# Design review: a helical minibinder for an OmpR/PhoB-type domain-containing protein

The starting design was a 63-residue, three-helix minibinder directed at an OmpR/PhoB-type domain-containing protein from a Polyangiaceae bacterium.

Target sequence: MLDADSTSMASTDLVFNSSKRDVPTLPAPAHDPIEAPLTELMVAARKLMAAVHIGPGLSPRARAELNQARHLLEALGAAIDSRDLAIDALMVADDGTWFQTQAGRVDVARRGAVRRILAGLSHARLESPGKALTVDELFGIGWPGERIPYESQVRRVYTAVWTLRTLGLEGLLLTRDEGYLLDPKRTVRMVA

Starting binder: DRRRRRFRRRFSRADRRRFAREIRRLLTIVATLATTTTTTDDDDDLIAVFRSALEALLEAFTN

Predicted complex (target, then binder):
């Protein structure tokens, strides 16, 4: 494992003479301020639109307003997506079936354990930035309900982590403490 | 702060103002929907989550 653990310095290269005192004392930003709200918004919007299609009849006015909200949401999401591609954000499918970096999109839908581990790492990154998932936790995510010797669990997790790094997460999927996490300094966005 | 600087680079002042206007319009629509529908309790919960997420986004784009 070649990752340089925890020598993360504040990533400000701070030649700035007067603003150094403004740097927060926290070691790293928790996450992009729109990551969690945008993810939650898209999930809630999808659920609401599905419920409206199936549920009791809405008044014509309410239906028109909901359709307008849908159009505005789609336009907002598309505009934010185009800005995300313009910056070096990691984009991850909500179910882990693909991820995208500036190098391109990578499909992992056919790699069940890798897909589940990617989703788990991504959700943990959004919920608790900087907190690593242990080998035990990653095994449980990747192979739910399987019971195998501990040494075999470790080997599977190492292989899955290596696979994700080889596919494009080398600088983003970090070894820290007793596990693995996605870099809390990198913007991550879940896409529905 | 580093998070705020990175956010400003990602979204210009003009972009942030445009997104804030769009989000405020969505909040108005949600408020109308919440007062004029005969929704179930589950639908009301979904509307509340939707509104809460919109409000968090608005704060992110307006500081």
């Amino acid at each position: 494992m070649l990752d340089a653990d925890s020598t993360s310095m504040a990533s400000t290269d701070l030649v700035f003479n007067s603003s150094k005192r403004d740097v927060p004392t926290l070691p790293a930003p928790a996450h992009d301020p729109i990551e969690a709200p945008l993810t939650e918004l898209m999930v809630a919007a999808r659920k609401l639109m599905a419920a409206v299609h199936i549920g009791p009849g809405l008044s014509p006015r309410a239906r028109a307003e909901l359709n307008q909200a849908r159009h505005l949401l789609e336009a907002l999401g598309a505009a934010i997506d185009s800005r995300d591609l313009a910056i070096d954000a990691l984009m991850v499918a909500d179910d882990g079936t693909w991820f995208q970096t500036q190098a391109g999109r990578v499909d992992v839908a056919r790699r069940g354990a890798v897909r589940r581990i990617l989703a788990g790492l991504s959700h943990a990154r959004l919920e608790s930035p900087g907190k690593a998932l242990t080998v035990d936790e990653l095994f449980g995510i990747g192979w739910p309900g399987e019971r195998i010797p501990y040494e075999s669990q470790v080997r599977r997790v190492y292989t899955a982590v290596w696979t994700l790094r080889t596919l494009g997460l080398e600088g983003l999927l970090l070894t820290r403490d007793e596990g693995y996490l996605l870099d809390p300094k990198r913007t991550v966005r879940m896409v529905a | 702060d580093r998070r705020r600087r990175r956010f400003r680079r990602r979204f210009s002042r003009a972009d942030r103002r445009r997104f804030a206007r769009e989000i405020r319009r969505l909040l108005t629509i949600v408020a109308t929907l919440a007062t004029t529908t005969t929704t179930t309790d589950d639908d009301d919960d979904l509307i509340a989550v939707f509104r809460s997420a919109l409000e968090a986004l608005l704060e992110a784009f307006t500081n």

All structures and binding effects described here were computed, and none was measured in an experiment.

The binder's first helix and the following loop brought Phe7 and Phe11 against the target's Ile34. Nearby, binder Arg10 formed salt bridges with target Asp32 and Asp84, and binder Asp15 paired with target Arg83. The second helix followed the target from Ile80 back to Ala62, while the third covered the stretch from Pro33 to Leu48.

Each candidate was built on the template, meaning the best design so far, and compared with it. Mutations always refer to the binder.

## The charged patch around target Arg83

Asp15Asn + Ala34Thr + Ala53Arg came out behind in the prediction, and the complex could not be modelled reliably. Asp15 had supplied the charge opposite target Arg83, Ala53 had sat against target Glu40 and Leu41, and Ala34 had no consistent partner. Either the lost charge or crowding by the arginine could have been responsible.

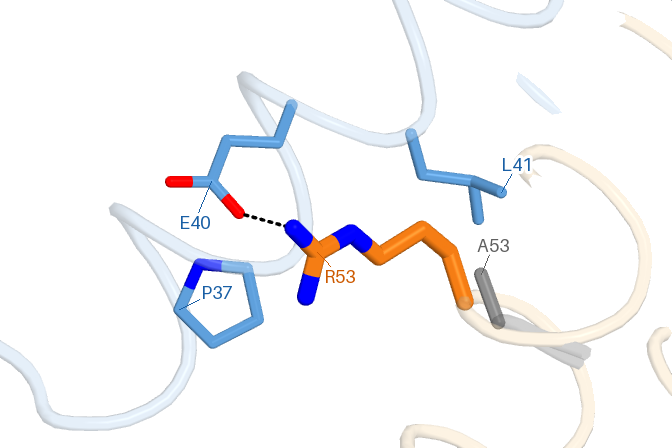
Ala53Arg beside target Pro37, Glu40 and Leu41, with the old side chain in gray, the new one in orange and target residues in blue. Throughout, dashed lines are the polar contacts of just the one model drawn; the discussion ignores those that don't recur across predictions.

Predicted affinity decreased with Arg10Glu + Asp15Thr + Ile23Val, which also left the binder's placement uncertain. Glutamate put a negative charge where Arg10 had bridged target Asp32 and Asp84, and threonine could not form a salt bridge with Arg83. Ile23 had only grazed target Leu76, so the charge changes seemed the likelier cause.

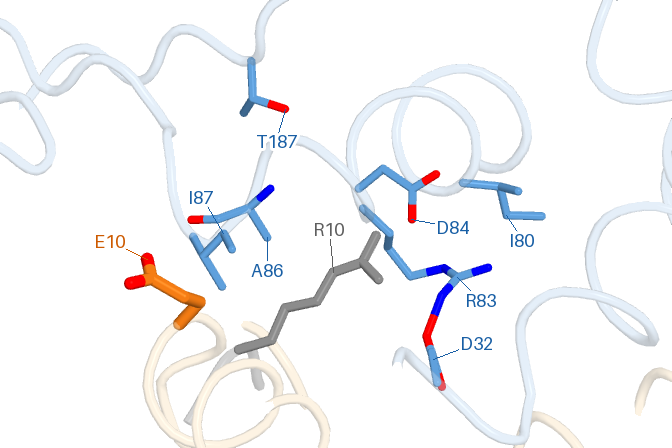
Arg10Glu with target Asp32, Arg83, Asp84 and Ile87.

## The third helix near target Glu40

Val49Thr was computed to be favorable and entered the template. Valine had rested against target Glu40, whereas threonine only brushed Ala44. A hydroxyl may have suited this partly polar edge better than a methyl group, although the contacts offered no clear explanation.

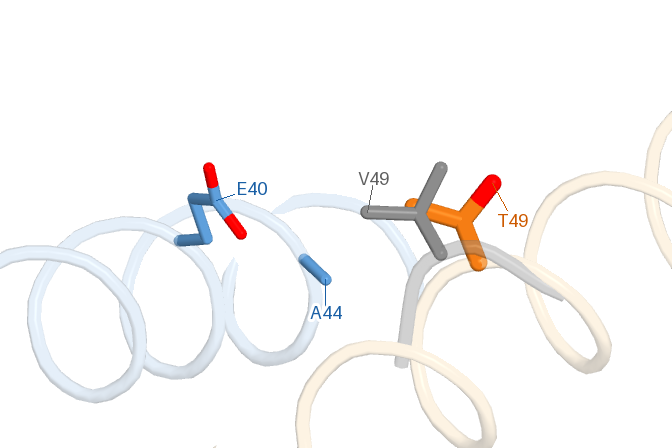
Val49Thr beside target Glu40 and Ala44.

## The surfaces around target Ile34, Leu41 and Leu72

Phe11Tyr left predicted affinity essentially unchanged and was not kept. The ring still lay against target Ile34 and Arg83, and its new hydroxyl made a hydrogen bond to Asp84. That bond may only have repaid the cost of removing water from the two groups.

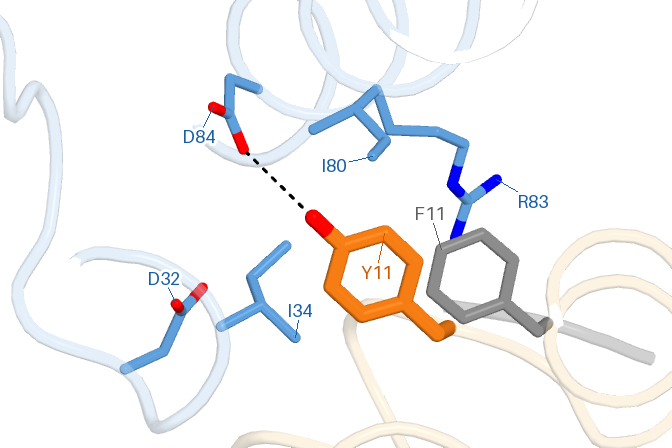
Phe11Tyr among target Asp32, Ile34, Ile80, Arg83 and Asp84.

Leu54Lys was predicted to destabilize the complex severely, and no dependable binding mode emerged. The original leucine had met target Leu41 in a nonpolar part of the interface, where a charged amine was probably costly to bury. The template kept leucine.

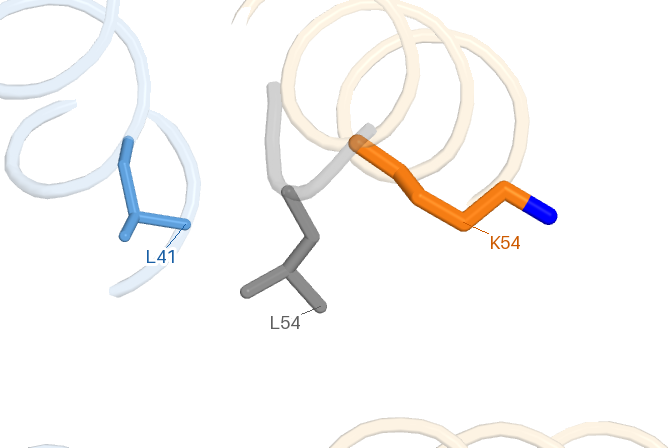
Leu54Lys near target Leu41, with the variant superposed on the template's pose.

With Phe7Val, predicted affinity decreased sharply and the binder had no trustworthy position. Phenylalanine had covered target Pro33 and Ile34. Valine is also nonpolar, so the loss suggested that reach or a broad ring face mattered here.

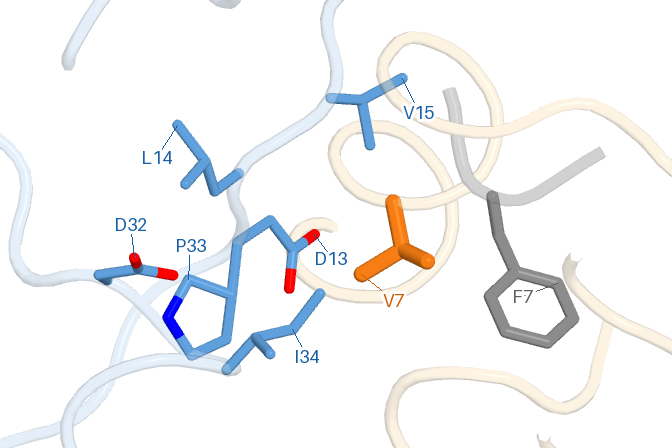
Phe7Val with target Asp32, Pro33 and Ile34 among the residues drawn.

Ala60Phe came out far behind in the prediction, again without a credible arrangement of the chains. Alanine had fitted against the same target residues, Pro33 and Ile34. From this position, a ring probably needed more room than the interface allowed.

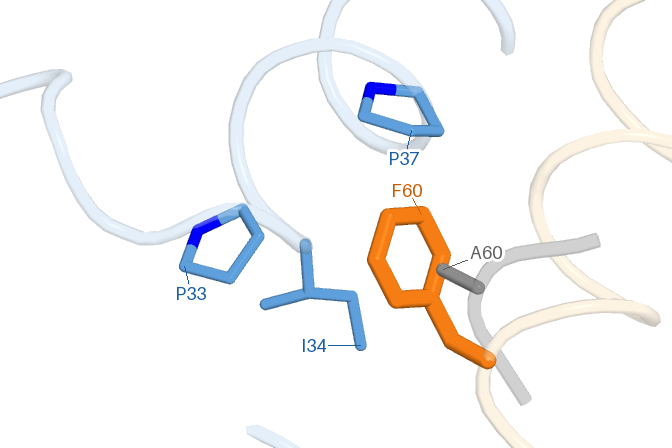
Ala60Phe beside target Pro33, Ile34 and Pro37.

Leu26Gln was computed to be strongly unfavorable, and its docking was unreliable. Leucine had nestled among target Ala69, Leu72 and Leu73. Those side chains offer no hydrogen-bond partners, so a buried amide would likely have gone unsatisfied.

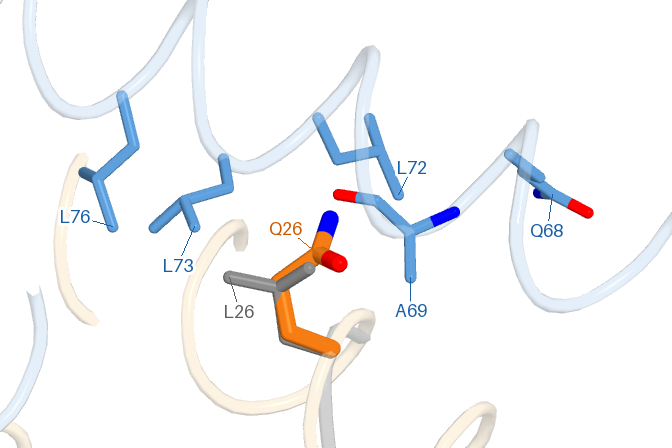
Leu26Gln near target Ala69, Leu72 and Leu73, with the variant superposed on the template's pose.

Phe7Lys brought a large decrease in predicted affinity and no well-defined complex. Lysine has the length that valine lacks, but it offered target Pro33 and Ile34 a flexible, charged chain in place of a ring. Together, the two substitutions suggested a need for both bulk and nonpolar character, and Phe7 stayed.

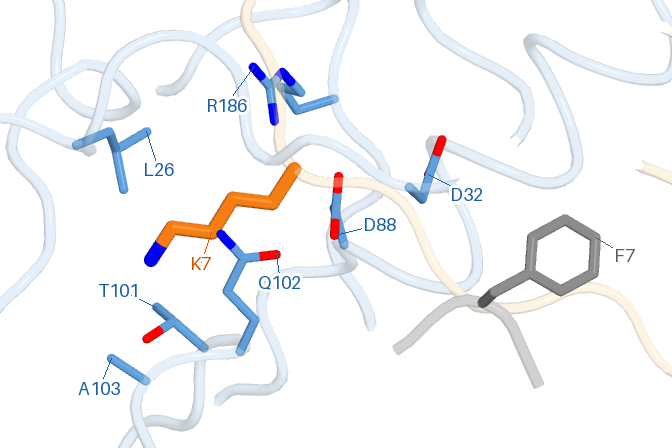
Phe7Lys near target Leu26, Asp32, Asp88 and Gln102, with the variant superposed on the template's pose.

## The middle of the interface, around target Ala44

Phe50Met came out far ahead in the prediction and was carried forward. Methionine kept the contacts with target Leu41, Ala44 and Ala45 but gave up those with Leu48 and Leu73. Binder Leu46 and Thr49 settled against target Ala44, and Asp43 reached Leu48, while Arg3 lost contact with target His31. The slimmer, flexible side chain may have let the third helix seat better than the rigid ring had allowed.

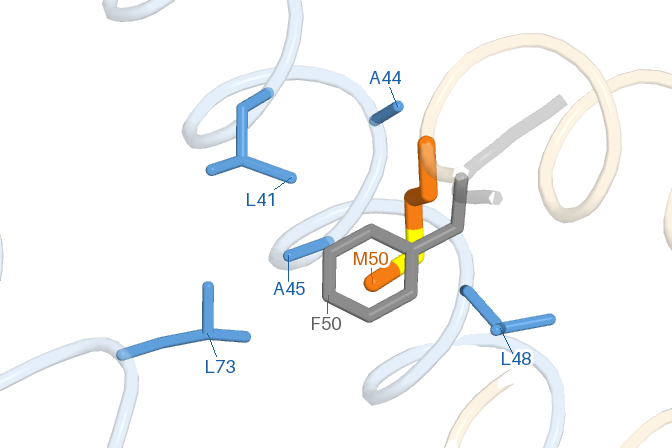
Phe50Met among target Leu41, Ala44, Ala45, Leu48 and Leu73.

Arg6Val + Arg25Ile + Leu46Lys made no appreciable difference to the prediction and was not adopted. Position 6 had no regular target partner with either residue, and Ile25 met target Leu72 as arginine had. Lys46 lost target Ala44 but still lay along Lys47 and Leu48, perhaps because its charged tip could reach solvent.

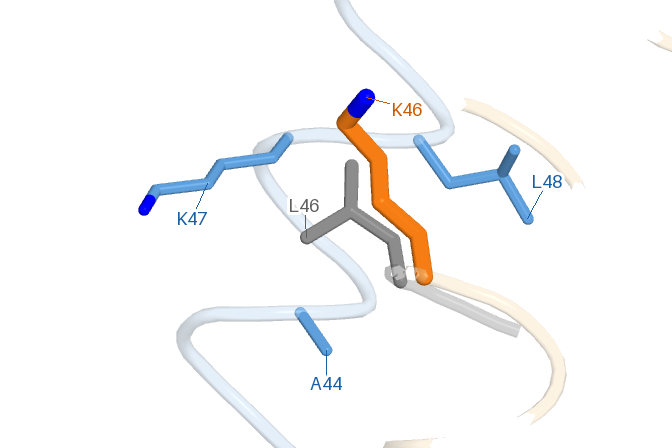
Leu46Lys beside target Ala44, Lys47 and Leu48.

## The end near target Asp32 and Pro37

Arg10Lys + Asp15Gln + Ala56Val was predicted to destabilize the complex and was set aside. Lys10 made a hydrogen bond to the backbone of target Arg83 but lacked arginine's salt bridges to Asp32 and Asp84. Gln15 touched Arg83 without pairing charges, and Val56 kept alanine's contact with target Pro37. The missing salt bridges were a plausible cause, though no mutation was tested separately.

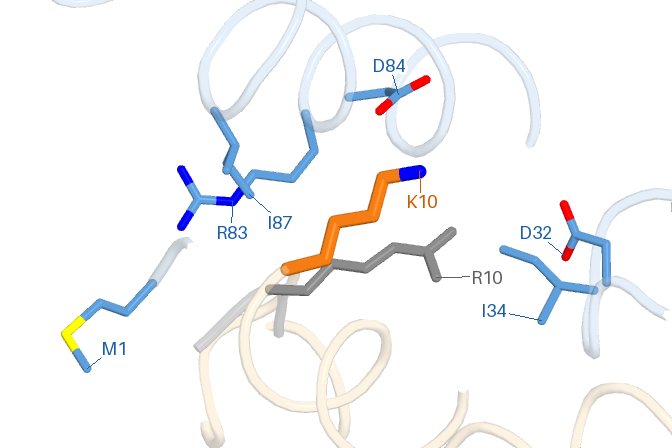
Arg10Lys with target Asp32, Arg83, Asp84 and Ile87.

## The second helix and the loop near target Val52

Predicted affinity increased with Glu22Ile + Thr37Leu + Ile47Leu, and all three joined the template. Ile22 rested against target Leu72, which glutamate had only skimmed. Leu37 reached target Val52, whereas threonine had faced Leu58 and Ala62. Leu47 kept the contact with target Leu48, and binder Leu33 gained one with Glu65. Better coverage of nonpolar surface may explain the gain, which could not be assigned to one mutation.

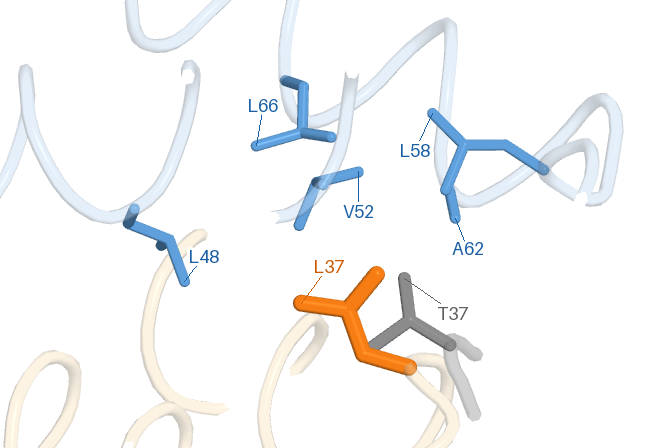
Thr37Leu among target Leu48, Val52, Leu58, Ala62 and Leu66.

Leu26Lys fell far behind the template in the prediction. The binder shifted, and lysine lay against target Leu72, Leu73 and Leu76 without reaching Ala69. Binder Ile22 and Arg25 lost target Leu72, and Arg10 lost Ile87. As with glutamine, this leucine-lined surface appeared to accommodate a polar group poorly.

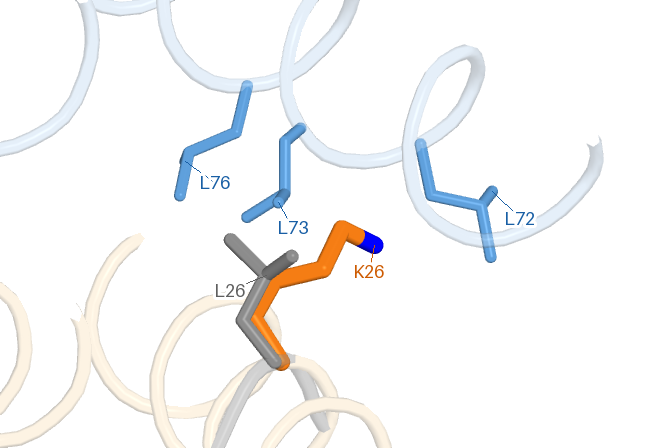
Leu26Lys with target Leu72, Leu73 and Leu76, with the old binder superposed on the new pose.

## The rim at target Leu48

Asp43Ala was computed to be about neutral, so the template kept aspartate. The contact with target Leu48 dwindled to a light touch, suggesting that neither this contact nor the charge contributed much.

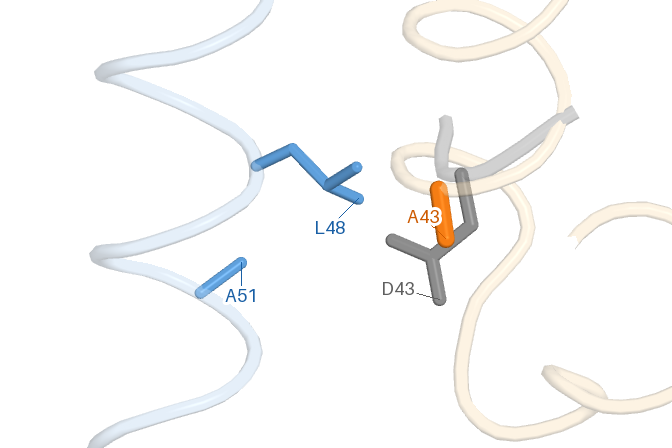
Asp43Ala beside target Leu48 and Ala51.

Leu46Phe came out roughly level in the prediction and was not retained. The ring kept target Lys47 and Leu48 but lost Ala44, while binder Ala53 gained a contact with target Glu40. Like lysine earlier, phenylalanine seemed to find room at this edge without adding anything.

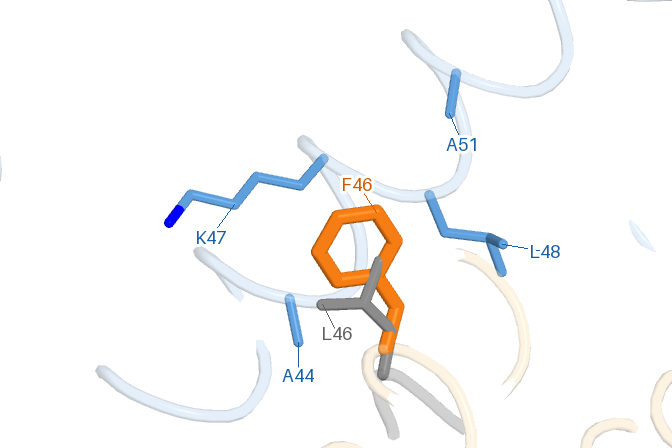
Leu46Phe beside target Ala44, Lys47, Leu48 and Ala51.

## Target Ile34 and the neighboring charges

Arg10Leu + Asp15Glu + Leu57Ile was computed to be unfavorable and was dropped. Leu10 kept the contact with target Ile87 but could not form the salt bridges to Asp32 and Asp84. Glu15 still paired with target Arg83, and Ile57 still met Ile34, Pro37 and Leu38. Binder Phe19 and Phe61 both lost target Ile80, and Phe61 also lost Ile34. Either the missing charge or the looser packing could account for the decrease.

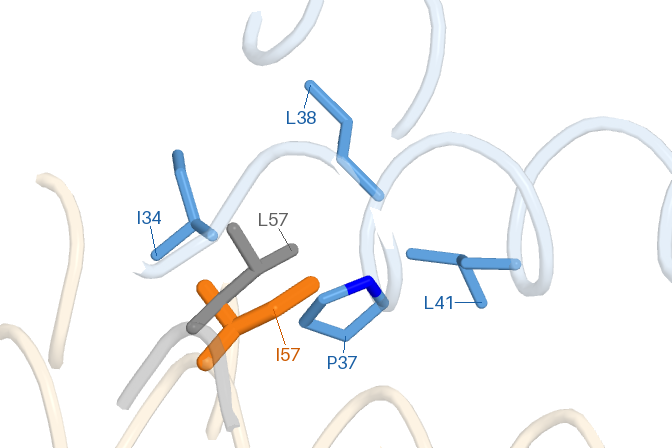
Leu57Ile among target Ile34, Pro37, Leu38 and Leu41.

## What the predictions favor at this target

The best design carried Glu22Ile + Thr37Leu + Ile47Leu + Val49Thr + Phe50Met. It came out far ahead of the starting design in the prediction, with a confidently modelled interface.

Final binder: DRRRRRFRRRFSRADRRRFARIIRRLLTIVATLATTLTTTDDDDDLLATMRSALEALLEAFTN

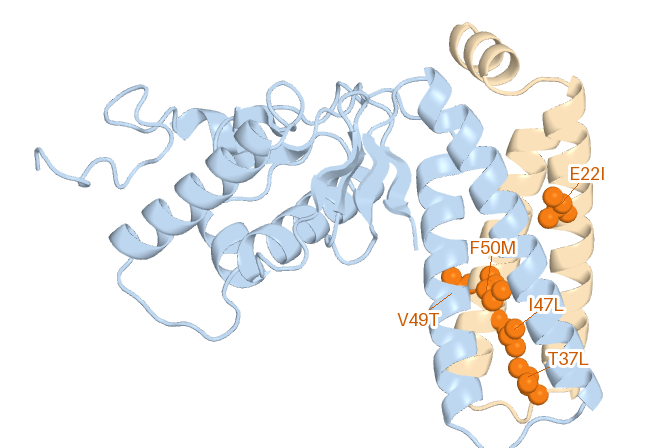
The final complex, with the target in pale blue, the binder in pale orange and side chains that differ from the start as orange spheres.

The predictions favored a nonpolar core with side chains sized to each site. On the binder, that meant a large ring at position 7 and a small residue at 60, both facing target Pro33 and Ile34. It also meant leucine at 26 against target Ala69, Leu72 and Leu73, and leucine at 54 against Leu41. Methionine at 50, over target Leu41, Ala44 and Ala45, gave the largest predicted gain from one mutation. Threonine was preferred to valine at 49, while Ile22, Leu37 and Leu47 were supported only as a group.

At the charged end, the predictions favored keeping binder Arg10 opposite target Asp32 and Asp84, and Asp15 opposite Arg83. Every candidate that altered either came out behind, although each carried other mutations. Binder positions 11, 43 and 46 tolerated the changes tried. The clearest things to avoid were polar or charged side chains at 26 and 54, a smaller or charged residue at 7, and a bulky ring at 60.